# Fitting a minibinder to the surface of archease

The surface of bacterial archease covered in this design problem consists of one face of a helix, together with neighbouring loops and a short stretch of strand. Exposed aromatic and aliphatic side chains lie among acidic and basic ones, and an 83-residue helical minibinder rests across them. All structures and binding outcomes here are computational estimates, and none has been measured.

Target sequence: MRYRYIDHTSDLGVEIYGQNLEALFANSLFAIFDNILDLNTVAIKETRKIELSGSTTEDLLMDWLRELVFIFATQFFIAKQVDQIVIKDNKLSAQISGERFDAARHKIKIEIKTPTYYMFKIDQTDKGYQATVVFDV

Starting binder sequence: MRRRRRRNFTEEEQYMMDFAYKFANHVYDYYEYKREKRGDDSEITEEELREILRERYDDLKEVFPGFDEELFEELIELFIELR

Modelled complex:
């Protein structure tokens, strides 16, 4: 299970899982775009590189989430998958792939405005990592 | 937009402006986040807002080739009034 819903209000709340931090971050990307549209309609045509640094792992995850929302909002890039991701010493280097939004083939299910700090956290569990994120929609 | 001189926006123009407003919110929120992360708590001025949105003007025109300078000015006025 990559993520599950946790909030039944007007916002989008998710709990995201990963065996390690790289999996947690990759599954957070999936949670965003799986809610934006039907990923089965998305082809792999283009790539983007993301490089970030943060002071804590939670800061890094927030940076990652905001970067993904921003890239979609400004470049219309739909990320279908993480090709590679390395997280070390609070630095992230990743390559993601997907395509630009095409109104003839893609239908937006939900618009995500921003991840928020409400209930935002990363917990370590017996199965790895778990993150709680609430998105303003 | 004061008075809304273009009260008869076409369906296409209205769609462009609705999208452009959401676009401007994302650009603003991203810049606010980056500034806050660096410890900059100053307010974004109107001049700065124009600058950060101007940097993304070509992105907006790529989606909507009909989005021109007049609509850009209306976007700025709308964004200031509604935010």
């Amino acid at each position: 299970m990559r993520y599950r819903y946790i909030d039944h209000t007007s916002d989008l709340g998710v709990e995201i899982y990963g065996q390690n931090l790289e999996a947690l971050f990759a599954n957070s990307l999936f949670a965003i775009f799986d809610n934006i549209l039907d990923l089965n309609t998305v082809a792999i045509k283009e790539t983007r590189k993301i490089e970030l640094s943060g002071s804590t792992t939670e800061d890094l995850l927030m940076d990652w989430l905001r970067e993904l929302v921003f890239i979609f909002a400004t470049q219309f890039f739909i990320a279908k998958q993480v090709d590679q991701i390395v997280i070390k010493d609070n630095k992230l280097s990743a390559q993601i792939s997907g395509e630009r939004f095409d109104a003839a083939r893609h239908k937006i299910k939900i618009e995500i405005k921003t991840p928020t700090y409400y209930m935002f956290k990363i917990d370590q569990t017996d199965k790895g990592y778990q993150a709680t994120v609430v998105f303003d929609v | 937009m004061r008075r809304r001189r273009r009260r008869n926006f076409t369906e296409e123009e209205q769609y462009m402006m609705d999208f452009a407003y959401k676009f401007a919110n994302h650009v603003y929120d991203y810049y606010e986040y980056k500034r806050e992360k660096r410890g900059d708590d100053s307010e974004i001025t109107e001049e700065e807002l124009r600058e950060i949105l101007r940097e993304r003007y070509d992105d907006l025109k790529e989606v909507f080739p009909g989005f021109d300078e007049e609509l850009f000015e209306e976007l700025i006025e709308l964004f200031i009034e509604l935010r």

The binder's first helix runs along the target helix, placing Phe23 against target Thr74, Tyr30 against target Glu67 and Phe70, and Lys37 beside target Asp63. Its second helix reaches target Phe76 and Arg100.

Each trial alters the baseline, meaning the best design so far. Residues belong to the binder unless labelled as the target's.

## Trial 1: K22I, F23R and N25E

The predicted affinity conferred by K22I, F23R and N25E roughly equals that of the baseline, so they are not kept. Ile22 still touches target Glu111 but cannot form lysine's salt bridge. Arg23 takes over that bridge and packs against target Ala73 and Phe76 instead of Thr74, so gain and loss may cancel. Position 25 makes no lasting contact in either form.

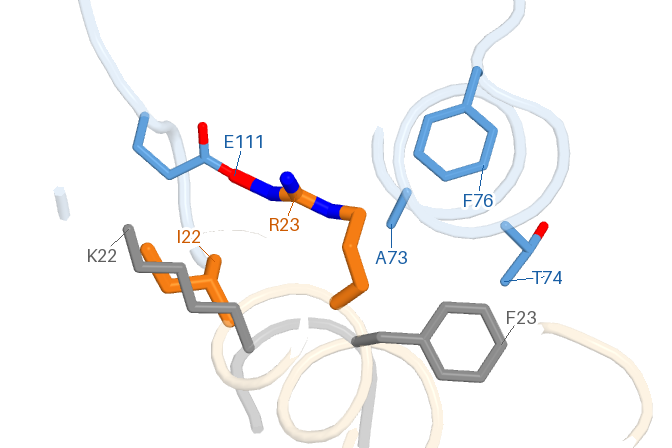
F23R and K22I near target Ala73, Thr74, Phe76 and Glu111, with old side chains gray, new ones orange and target residues blue. Throughout, dashed lines are the polar contacts of just the one model drawn; a bond that most other predictions lack is treated as absent in the text.

## Trial 2: F23Y, R56A and V63E

The F23Y, R56A and V63E variant is predicted to bind far worse, and no reliable complex emerges. The original side chains rest on target Thr74, Phe70 and Phe76, respectively. A charge beside the Phe76 ring could be costly, but so could the added hydroxyl or the shortened arginine.

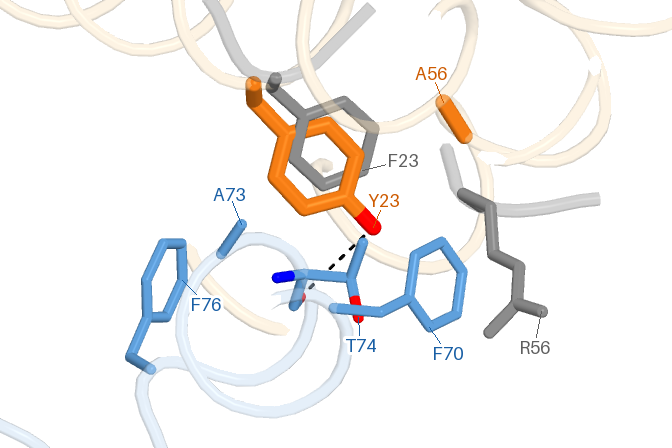
F23Y and R56A with target Phe70, Ala73, Thr74 and Phe76.

## Trial 3: D29N

D29N has essentially no expected effect on affinity and is not retained. Asp29, on the first helix, only grazes target Arg66, and the neutral asparagine has no steady partner. The charge apparently contributes little.

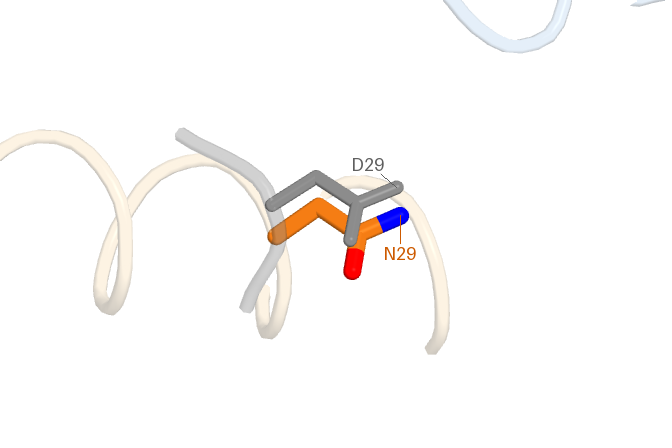
D29N, with no target residue close enough to draw.

## Trial 4: H26M and Y33K

With H26M and Y33K, modelled binding weakens relative to the baseline, and the binder's placement becomes uncertain. His26 packs against target Ala73 and Lys113 and hydrogen-bonds to the latter's backbone, while Tyr33 lies across target Met62, Asp63 and Arg66. Flexible methionine may fit poorly, or lysine may be repelled by that arginine.

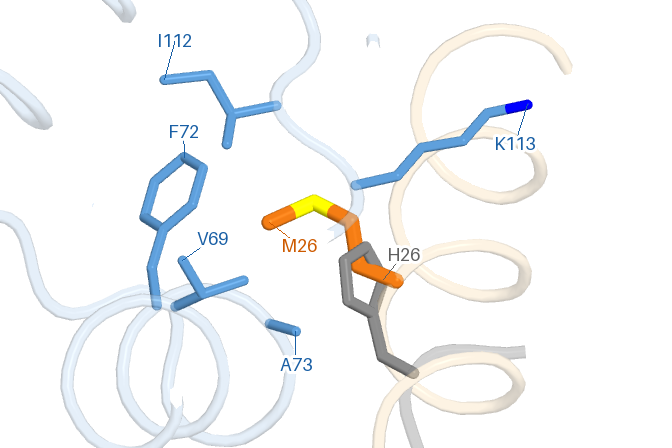
H26M with target Val69, Phe72, Ala73, Ile112 and Lys113.

## Trial 5: F19A

F19A brings no appreciable change in predicted binding, and the baseline stands. Alanine gives up the ring's packing against target Phe76, and Lys22 loses its salt bridge to target Glu111. Neither interaction seems essential in this design.

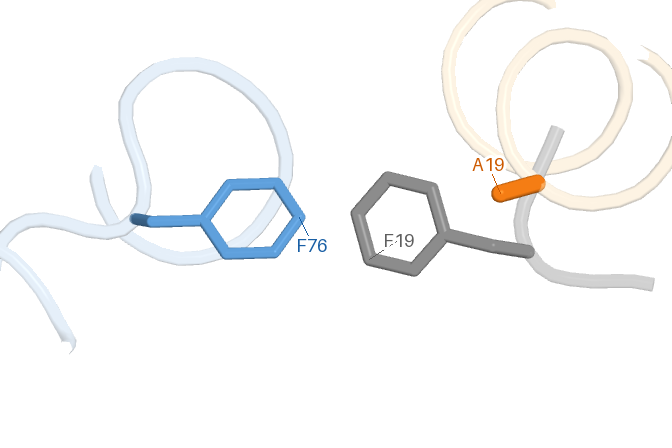
F19A beside target Phe76.

## Trial 6: K37Y

The computed affinity conferred by K37Y trails that of the baseline, with no dependable binding arrangement. Lys37, late in the first helix, forms a salt bridge with target Asp63 and a hydrogen bond to the backbone of target Ser53. Tyrosine lacks the positive charge that probably suits this spot.

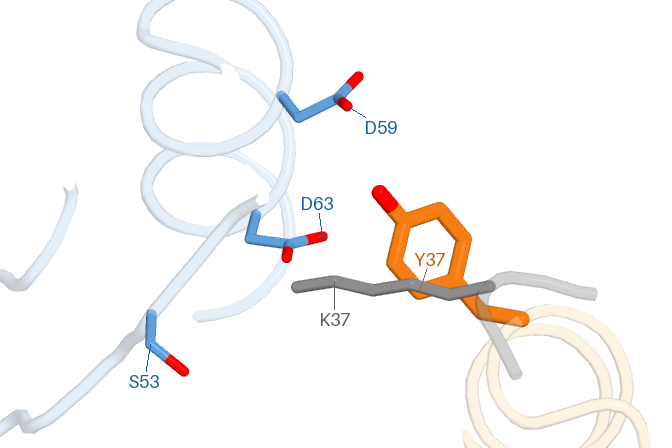
K37Y with target Ser53, Asp59 and Asp63.

## Trial 7: K37E

The K37E variant is predicted to bind worse, again without a well-defined complex. Glutamate puts a negative charge where lysine pairs with target Asp63. Two chemically different replacements now suggest that this position needs a cation.

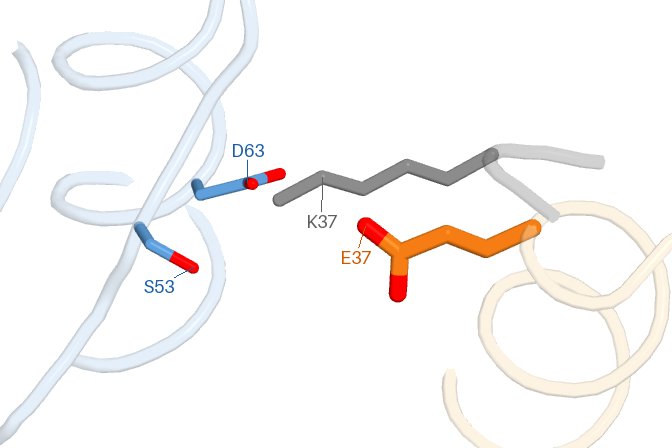
K37E with target Ser53 and Asp63.

## Trial 8: K34M and E62D

The expected effect of K34M and E62D on affinity is detrimental, and the docking is unresolved. Lys34 only brushes target Leu52 and Glu67, whereas Glu62, on the second helix, forms a salt bridge with target Arg100. Aspartate may be too short to reach, although losing the lysine's charge could also matter.

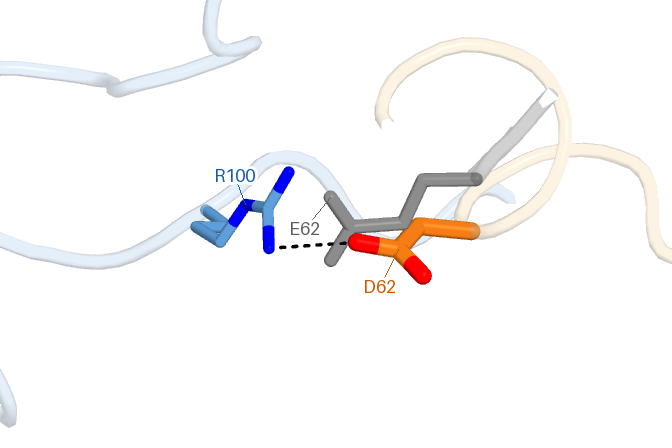
E62D beside target Arg100.

## Trial 9: F64Y and E77D

With F64Y and E77D, modelled binding improves, and this design becomes the baseline. Neither position 64, in a loop, nor position 77, in the third helix, contacts the target steadily before or after. Val63 newly touches target Gln75, but the contacts do not clearly explain the gain.

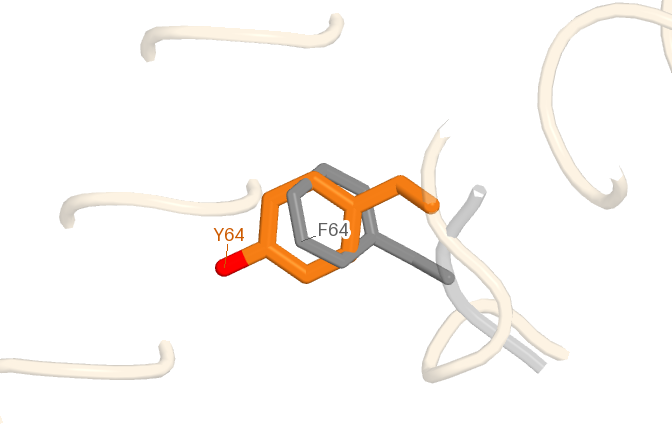
F64Y, with no target residue within drawing distance.

## Trial 10: F23R, H26V and D29N

F23R, H26V and D29N give a predicted improvement on the baseline, and all are carried forward. Arg23 exchanges phenylalanine's contact with target Thr74 for packing on target Ala73 and Phe76 and a salt bridge to target Glu111. Val26 keeps histidine's contacts with target Ala73 and Lys113 and adds target Val69, while Asn29 stays peripheral. Nearby, Phe19, Tyr30 and Tyr31 gain packing on target Ile108, Arg66 and Phe70, respectively, though Arg56 leaves that last ring.

A compact hydrophobic residue beside a long cation plausibly suits this mixed surface. H26V is the only substitution not tried earlier, but the credit may belong to the combination.

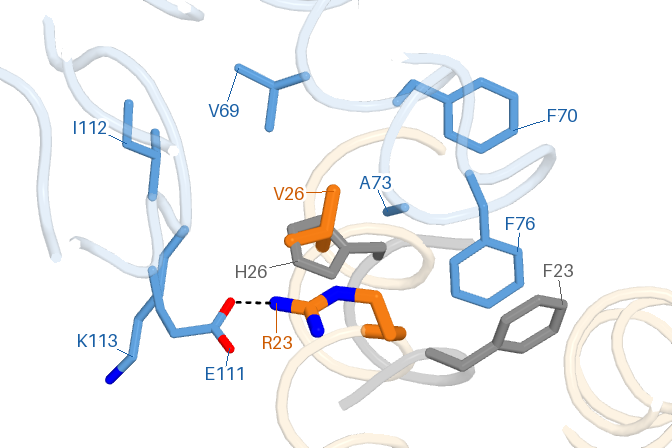
H26V and F23R with target Val69, Ala73, Phe76, Glu111 and Lys113.

## Trial 11: D59T and L60I

The predicted affinity conferred by D59T and L60I falls far below that of the baseline. In the second helix, Thr59 still touches target Phe76 and gains a hydrogen bond to the backbone of target Thr74, but loses aspartate's salt bridge to target Arg100. Ile60 loses leucine's packing on target Phe76. Either loss could be responsible.

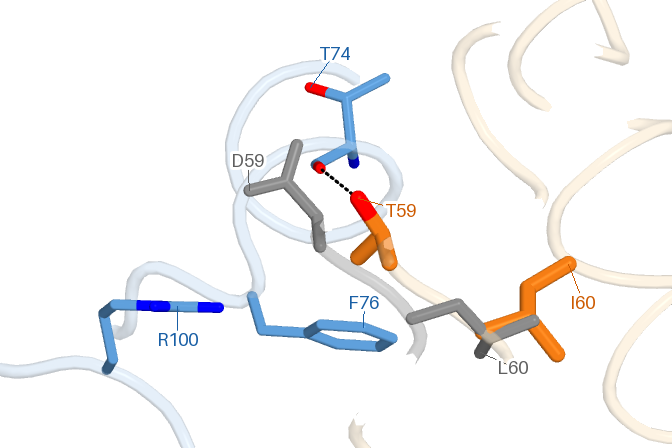
D59T and L60I with target Thr74, Phe76 and Arg100.

## Trial 12: R56L and E62W

The R56L and E62W variant is expected to bind much worse. Leu56 barely reaches target Thr74, against which arginine packs in the baseline. Trp62 lies against target Arg100 but cannot reproduce glutamate's salt bridge, suggesting that bulk is a poor replacement for charge here.

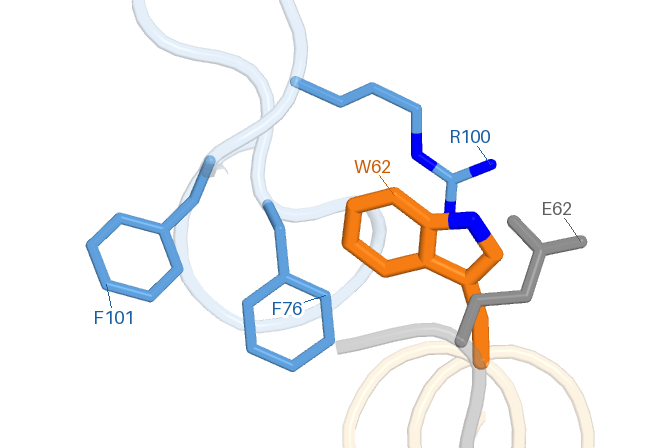
E62W with target Phe76, Arg100 and Phe101.

## Trial 13: Y30D, E62D and V63E

The computed effect of Y30D, E62D and V63E on affinity is strongly detrimental, leaving no trustworthy complex. Tyr30 covers target Arg66, Glu67 and Phe70 and hydrogen-bonds to the glutamate, while Val63 sits against target Phe76 and Phe101. Acids probably suit neither aromatic patch, and the shorter Asp62 may also miss target Arg100.

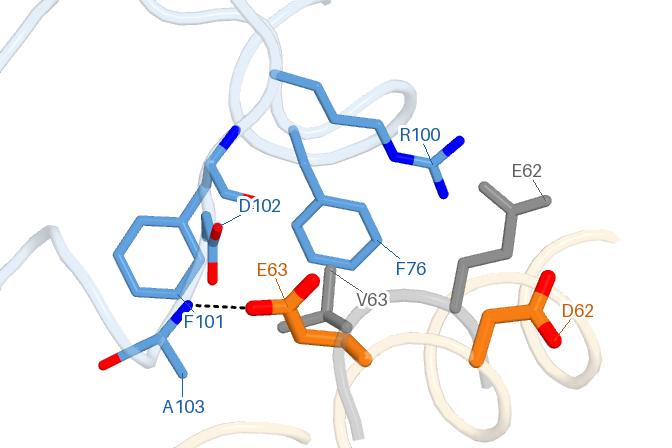
V63E and E62D with target Phe76, Arg100 and Phe101.

## Trial 14: Y33H and V63L

With Y33H and V63L, modelled binding is weaker than the baseline's. His33 hydrogen-bonds to target Asp63 and Arg66 but loses tyrosine's packing on target Met62 and Asp63. Leu63 keeps target Phe76 yet loses target Phe101, perhaps because its longer shape fits less well. Their effects cannot be separated.

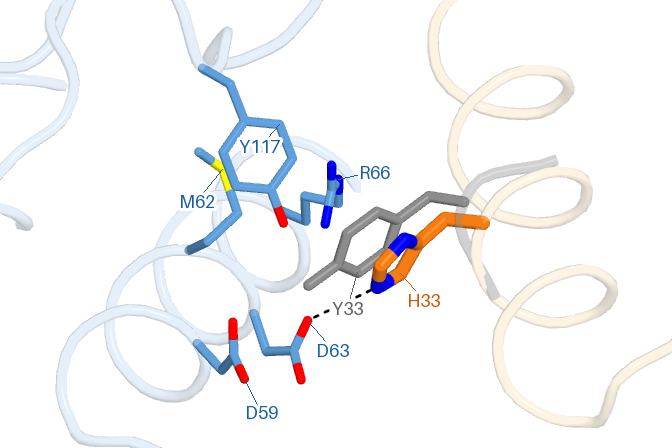
Y33H with target Met62, Asp63, Arg66 and Tyr117.

## Trial 15: V27Y

V27Y is a large predicted regression from the baseline. Val27, in the first helix, packs against target Phe70, whereas tyrosine meets target Thr74 instead. Asp59 also loses its salt bridge to target Arg100, suggesting that the ring is too large and disturbs the neighbouring helix.

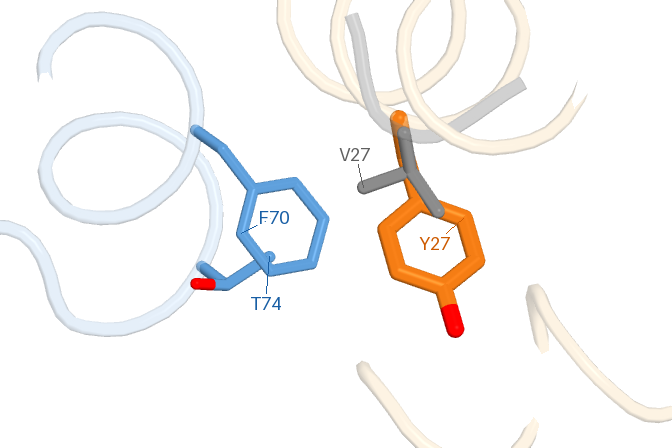
V27Y with target Phe70 and Thr74.

## Trial 16: D59W and E62D

The predicted affinity conferred by D59W and E62D is far lower than the baseline's. Trp59 spreads over target Gln75, Phe76 and Arg100, while Asp62 makes no sustained contact. Both salt bridges to target Arg100 disappear, and the extra packing apparently cannot compensate.

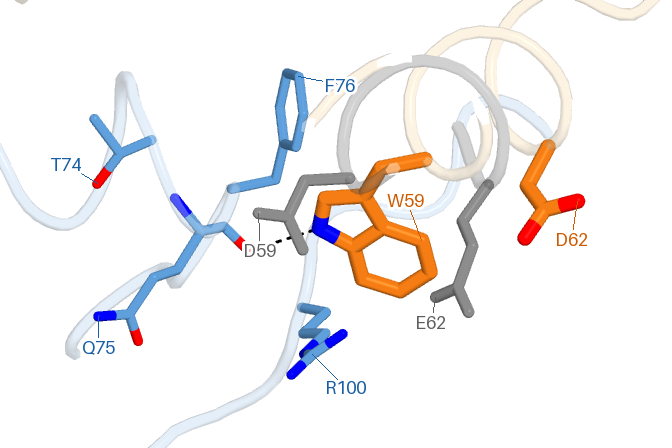
D59W and E62D with target Thr74, Gln75, Phe76 and Arg100.

## Trial 17: L75M

The L75M variant is predicted to bind better and becomes the baseline. Neither leucine nor methionine at this third-helix position touches the target consistently. Altered packing within the binder is conceivable, but the interface contacts offer no explanation.

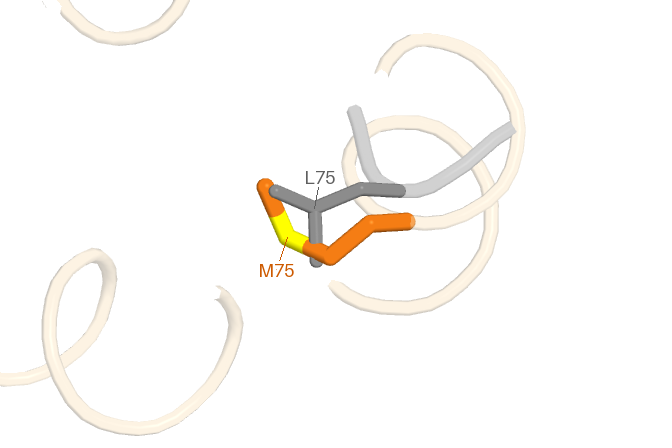
L75M, with no target residue near enough to show.

## Trial 18: Y33A

Y33A has little or no expected effect on affinity, so tyrosine stays. Alanine retains contact with target Arg66 but gives up packing on target Met62 and Asp63 and the hydrogen bond to the latter. Asn29 newly packs on target Thr114. The tyrosine seems dispensable, so its lost contacts probably do not by themselves explain trial 14.

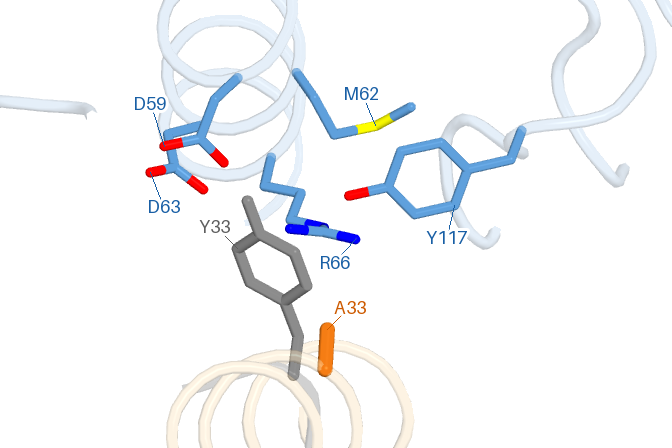
Y33A with target Met62, Asp63, Arg66 and Tyr117.

## Trial 19: Y30F, K34D and D59S

With Y30F, K34D and D59S, modelled binding weakens relative to the baseline. Phe30 keeps target Arg66 and Phe70 but, lacking a hydroxyl, loses the hydrogen bond to target Glu67. Asp34 gives up lysine's glancing contacts with target Asp63 and Glu67, and Ser59 loses the bridge to target Arg100. Any of these polar changes could contribute.

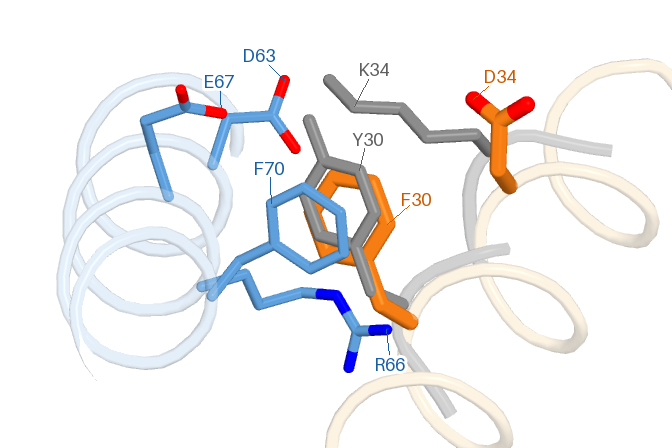
Y30F and K34D with target Asp63, Arg66, Glu67 and Phe70.

## The resulting design

The best design is that of trial 17, carrying F23R, H26V, D29N, F64Y, L75M and E77D. It is predicted to bind far better than the starting design, with a confidently modelled interface.

Final binder sequence: MRRRRRRNFTEEEQYMMDFAYKRANVVYNYYEYKREKRGDDSEITEEELREILRERYDDLKEVYPGFDEELFEEMIDLFIELR

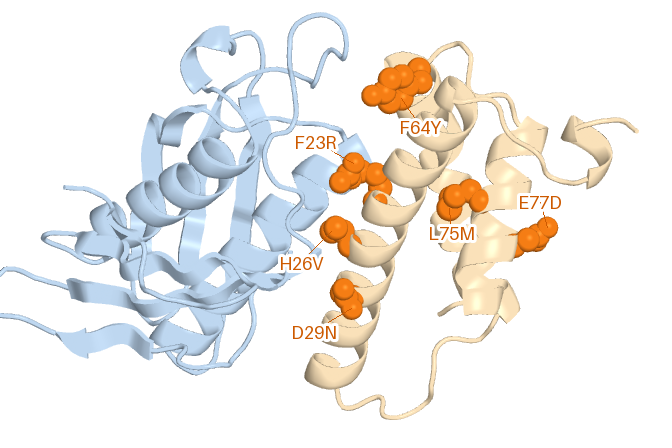
The whole final complex, with the target pale blue, the binder pale orange and side chains that differ from the start as orange spheres.

## What this target wants from a binder

The predictions favor a hydrophobic centre bordered by complementary charges. Single substitutions give the clearest evidence: position 37 prefers a cation facing target Asp63, and position 27 prefers compact valine to bulky tyrosine against target Phe70. The rings of Phe19 and Tyr33 appear less important than their contacts suggest.

Combined substitutions support further, less certain preferences. Asp59 and Glu62 supply acids for target Arg100, and every variant altering either fares worse. Arg23 reaches target Glu111, Val26 fits against target Val69 and Ala73, and Tyr30 offers a ring to target Phe70 and a hydroxyl to target Glu67. Leu60 and Val63 provide aliphatic packing on target Phe76.

The changes to avoid are removing or reversing the charge at 37, crowding position 27, shortening or neutralizing the acids facing target Arg100, and placing acids against the target's exposed phenylalanines.